Substitutions in a Minibinder for a Lactococcus Isochorismatase-like Protein

The target was an isochorismatase-like domain-containing protein from Lactococcus.

Target sequence: MTKALLVIDLQNGVGPLFEFEKIIQNINQRICEFREKAEPIIFIQHQSVGLAEGSEPWQFVSELAIKPDDIVIAKTQGNAFYKTELKQTLDNLGIDALEICGAQTEYCVDATVKAAYYAGYQISVTPNAFSTVDTQEFPASKINKFYWGMWSWLSESSPLV

Starting binder: RRFASDPEVLAEFDEIVEEAYERFFGDDGGEPPTAAELALFLSIAADMYPMLVFRRAQRRAAQ

Folding the sequences together gives this model.
Amino acid sequence: MTKALLVIDLQNGVGPLFEFEKIIQNINQRICEFREKAEPIIFIQHQSVGLAEGSEPWQFVSELAIKPDDIVIAKTQGNAFYKTELKQTLDNLGIDALEICGAQTEYCVDATVKAAYYAGYQISVTPNAFSTVDTQEFPASKINKFYWGMWSWLSESSPLV
Amino acid sequence: RRFASDPEVLAEFDEIVEEAYERFFGDDGGEPPTAAELALFLSIAADMYPMLVFRRAQRRAAQ
Repeated sequence: MTKALLVIDLQNGVGPLFEFEKIIQNINQRICEFREKAEPIIFIQHQSVGLAEGSEPWQFVSELAIKPDDIVIAKTQGNAFYKTELKQTLDNLGIDALEICGAQTEYCVDATVKAAYYAGYQISVTPNAFSTVDTQEFPASKINKFYWGMWSWLSESSPLV
Repeated sequence: RRFASDPEVLAEFDEIVEEAYERFFGDDGGEPPTAAELALFLSIAADMYPMLVFRRAQRRAAQ
């Protein structure tokens, strides 16, 4: 099983993320572990009206342990596979398993997890390495808990009997 | 509509909903979910069912 780490949308204009300091520390640690094993890491960078290419909000957070030669894939939709080079990049690298982290939990992370699941990848989400913002109806902590429960179950690949 | 009317689909969905409920609310210290939390949970459970069925069918095809 050949695995890649997918780091989603850790950009200045995405937030303020609940527990960002904890999340970014966990993501950077996992990046380090993937680099030590020479396993691929792919960074996703979202573009939208509020995240215009080249703008300060669009730039990766300065805390992110990204390097100049890392793979970066731009996207304009929540699903990182949609009209991007992601599928072709993963095919070229021979990847059949994805570990996913980043933001926002209920938007880009979830959309990409589900797309990867239907594309046939073995999926996992990095523990404590994803987050979102508070909404009017839900604190971010509750959103994170619910989506973590769902993704953990999907990574097990088994409905309970 | 099809998922809601098939008795076998309904039984599998009920099992998925029961497991999801335990995973999402089982360690909340006994506090009941709000209506909004329950709606989100049910939306997530409804997404889960076809995804789990898809993987089951995919594994059978690979055997």

None of these binders was made or assayed; all structures and effects on binding are computed predictions.

The first step, R23S, raised computed binding. The starting design had no reliable placement on the target, whereas the variant settled into a defined position, with a backbone hydrogen bond from S23, in the binder's first helix, to target K145. Removing a long, positive side chain near that lysine may have eased the approach. This variant became the template, the best design so far and the basis for further substitutions.

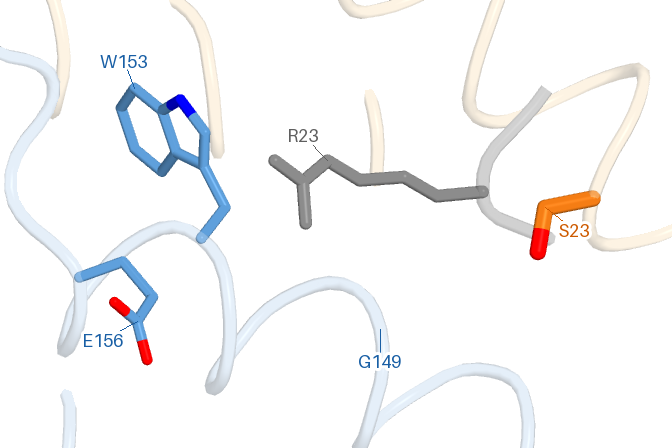
R23S near target G149, W153 and E156, with the old side chain in gray, the new one in orange and target residues in blue. Here and below, any dashes link polar atoms that lie close in one sampled model; the text goes by what most predictions agree on, which may be fewer bonds.

Q58I, in the binder's second helix, was predicted to be harmful. Q58 had made no consistent contact with the target, yet with isoleucine the binder could no longer be placed with confidence. The contacts did not explain the loss, and glutamine stayed.

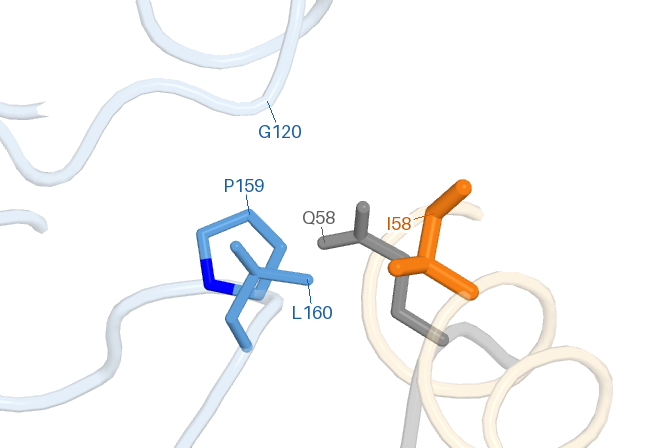
Q58I with target G120, P159 and L160.

The next step, F24L/L52V, left computed binding about level. Binder F24 had rested against target F146, and leucine reached both F146 and K145. In the second helix, L52 had only grazed target Y117, while valine lay against W153. The hydrogen bond from binder S23 disappeared, however, so gains and losses may have canceled. Neither substitution was kept.

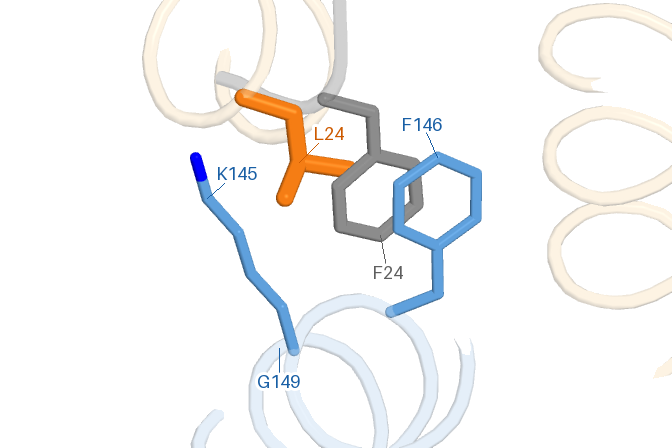
F24L beside target K145, F146 and G149.

With F24E, the design ranked lower. The ring that had covered target F146 gave way to a carboxylate, and the modelled complex became uncertain. A charged group is costly to bury against an aromatic face, which probably outweighed any attraction to nearby target K145.

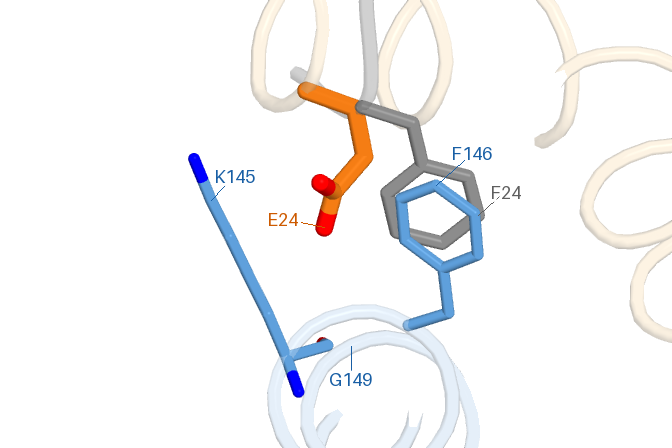
F24E beside target K145, F146 and G149.

F24A/I44M brought a predicted loss and left no dependable binding position. Both original residues had touched target F146, and I44, in the second helix, also met Y147 and M150. Alanine offers little nonpolar surface, and methionine is more flexible than isoleucine, so either could have loosened this patch.

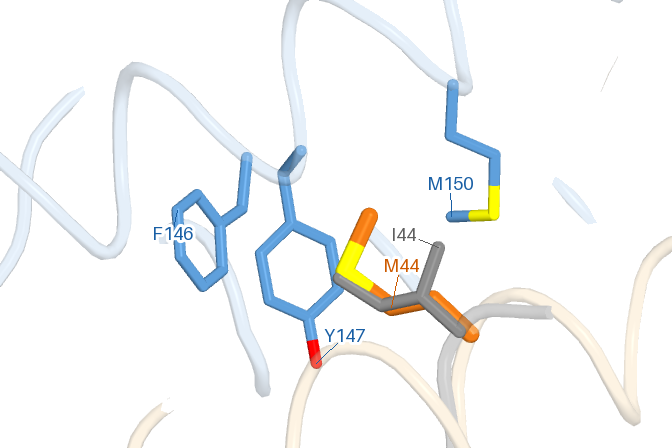
I44M with target F146, Y147 and M150.

Computed binding fell steeply with D47Y. In the template, D47 of the second helix lay against target K114 and formed a salt bridge with it, despite the like charge of target D110 close by. The tyrosine variant had no clear placement. The ion pair was apparently worth more than relief from that repulsion, although the bulky ring may also have fitted poorly.

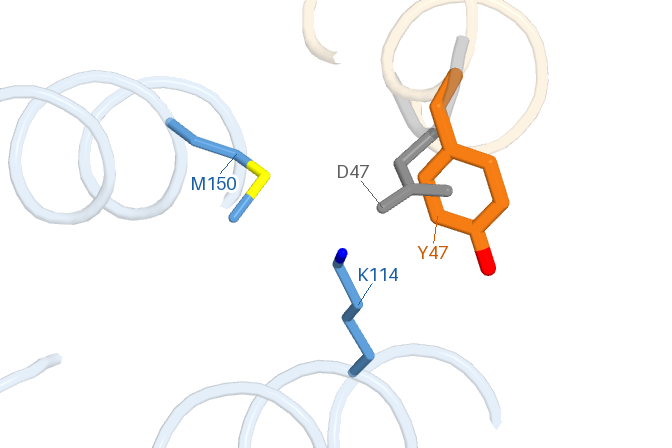
D47Y near target K114 and M150.

F25L ranked below the template. F25, in the binder's first helix, had leaned on target F146, and with leucine the docking became unreliable. Since leucine is also hydrophobic, the result suggested that the size or flat shape of the ring mattered here.

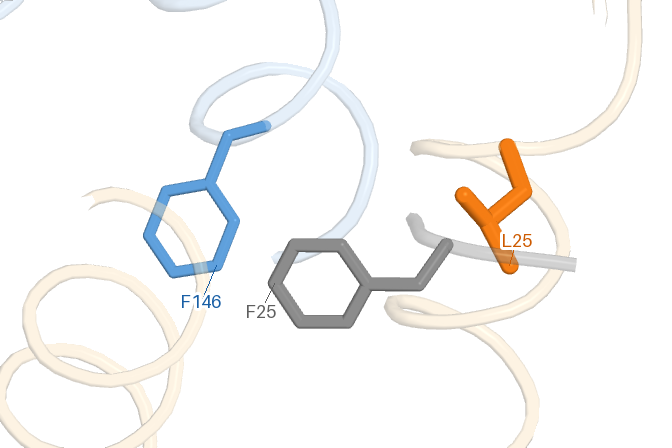
F25L next to target F146.

The step F24G/L52R produced a large predicted loss. The binder's contact with target F146 through F24 and its faint touch on Y117 through L52 gave way to an unsettled complex. Glycine removes the side chain and tends to weaken helices, while arginine adds a charge where leucine had been; their shares of the loss could not be separated.

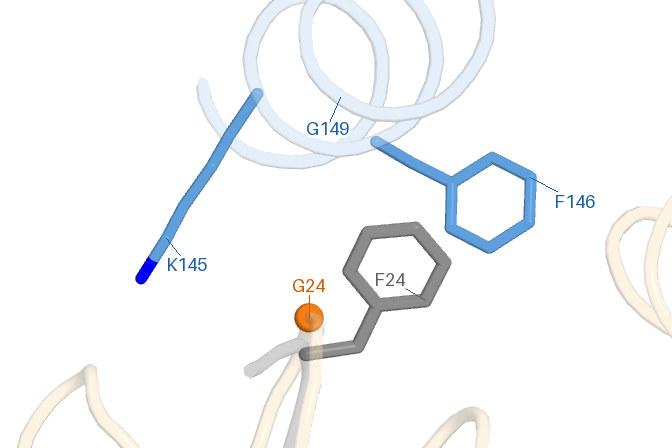
F24G beside target K145, F146 and G149.

F24E/R55Q lowered computed binding, and the model found no convincing arrangement. Besides giving up the ring against target F146, this step replaced R55 of the second helix, which had lain against target S157 and hydrogen-bonded to it. F24E had already caused a predicted loss alone, so little could be concluded about glutamine.

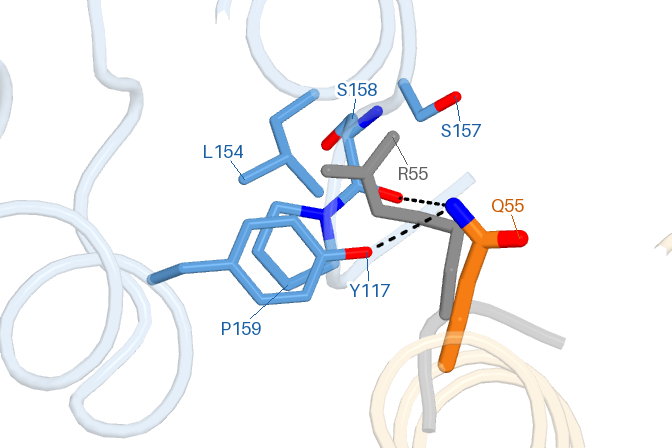
R55Q with target Y117, L154 and S157.

L40Y was predicted to be harmful. L40, in the second helix, had spanned target F138 and F146. The variant still docked, but tyrosine retained only F138, and binder R55 no longer rested on target S157. The larger, more rigid side chain seemed to fit less well between the rings and may have shifted the helix.

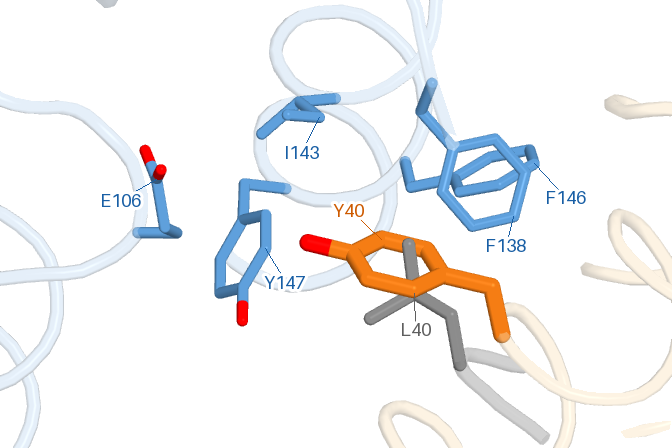
L40Y among target F138, F146 and Y147.

E37R/L52Y ranked far lower, with no trustworthy position on the target. E37, early in the second helix, had lain on target F138 and formed a salt bridge with K142, while L52 had merely brushed Y117. Turning an attraction into a repulsion was a plausible cause, but the bulk of the new tyrosine could also have contributed.

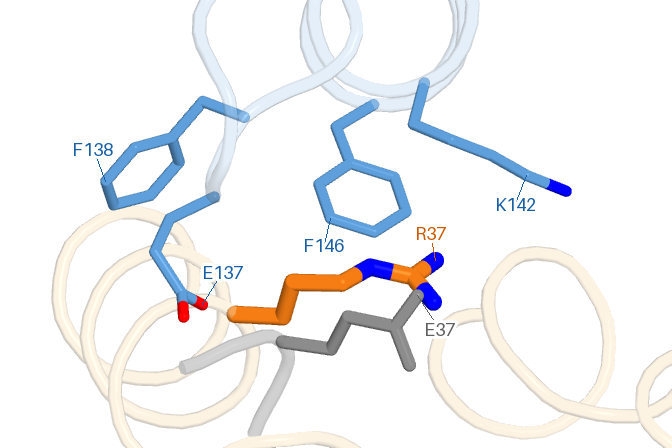
E37R near target E137, F138 and K142.

Computed binding went down with R55S. Arginine had reached across to target S157, in a loop, and without it the binder's placement was doubtful. Serine can form hydrogen bonds but was probably too short to make this one.

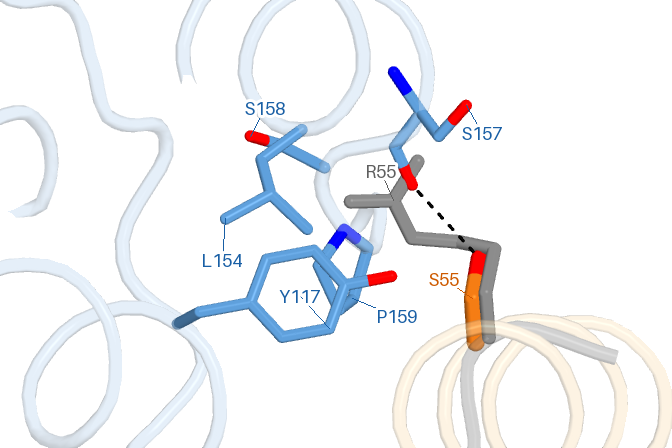
R55S with target Y117, L154 and S157.

R55E likewise gave a predicted loss and an ill-defined complex. Glutamate is longer than serine but ordinarily accepts hydrogen bonds, whereas arginine donates them. Together, these variants suggested that the template benefited from arginine's reach toward target S157, or from its positive charge.

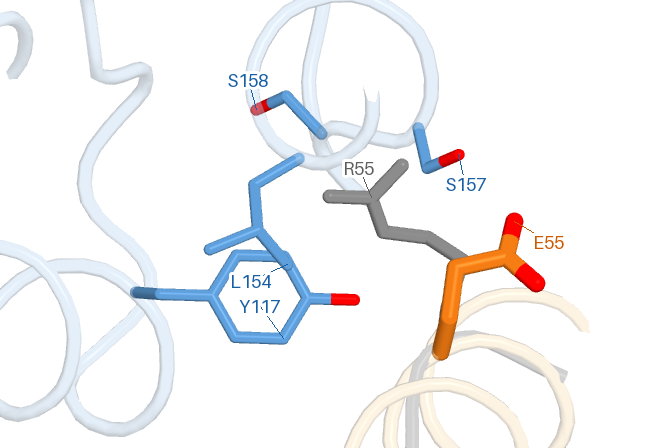
R55E with target Y117, L154 and S157.

For F54I, the design ranked lower. F54, in the second helix, had nestled against target Y117 and Y118, and the isoleucine variant could not be positioned reliably. A smaller, branched side chain presumably covered the tyrosines less well than a flat ring.

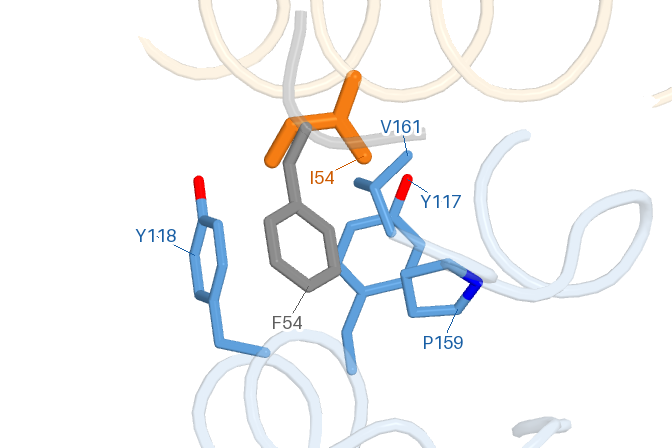
F54I beside target Y117 and Y118.

I16Y sent computed binding sharply up. In the first helix, I16 had touched target W153, and tyrosine extended over both W153 and M150. Binder E12 and E15 also came against W153, with E12 forming a hydrogen bond to it. The broad ring appeared to seat this helix more fully on the target. Binder R55 lost its hold on S157, showing that this contact was dispensable in the new arrangement. The variant became the template.

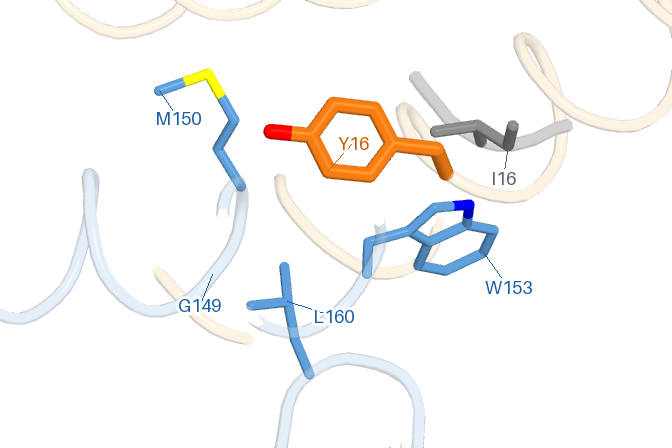
I16Y near target G149, M150 and W153.

F24L/P50D was predicted to be helpful. Leucine kept the contacts with target K145 and F146 that F24 made in the new template, and D50, like P50, scarcely reached target Y118. The neighboring binder residue M51 gained a contact with target M150. Removing a proline may have let the second helix sit more regularly, but neither substitution was tried alone, so neither could be given the credit. Both were kept.

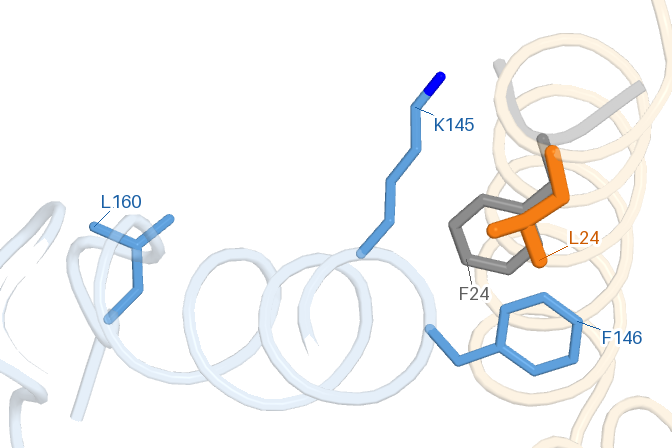
F24L with target K145, F146 and L160.

The best design overall carried I16Y/R23S/F24L/P50D. It ranked far above the starting binder and had a confidently predicted interface.

Final binder: RRFASDPEVLAEFDEYVEEAYESLFGDDGGEPPTAAELALFLSIAADMYDMLVFRRAQRRAAQ

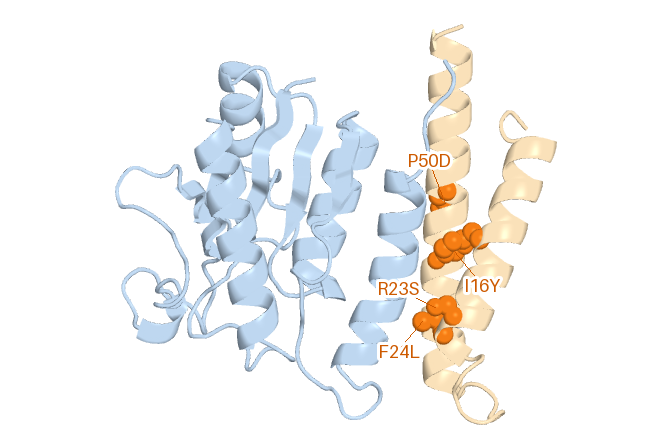
The final complex, with the target in pale blue, the binder in pale orange and the side chains that differ from the start as orange spheres.

The predictions favored a binder that covered the target's aromatic and nonpolar surface with both helices. From the first helix, Y16 lay over target M150 and W153, with E12, E15 and E19 also around W153, while L24 and F25 covered target F146. From the second, L40 and I44 met target F146 and Y147, M48 and M51 met M150 and L154, and F54 rested on Y117 and Y118. Rings were favored at binder positions 16, 25 and 54, leucine over tyrosine at 40, and a sizable nonpolar residue at 24.

Among the polar positions, the predictions favored serine over arginine at 23, whose backbone bonded to target K145, and acidic residues at 37 and 47, paired with target K142 and K114, although the evidence at 37 came from a double substitution. Arginine was preferred at 55 while it reached target S157. Designs ranked lower when they removed either salt bridge, put an acidic or very small residue at 24, or traded the rings at 25 and 54 for aliphatic side chains.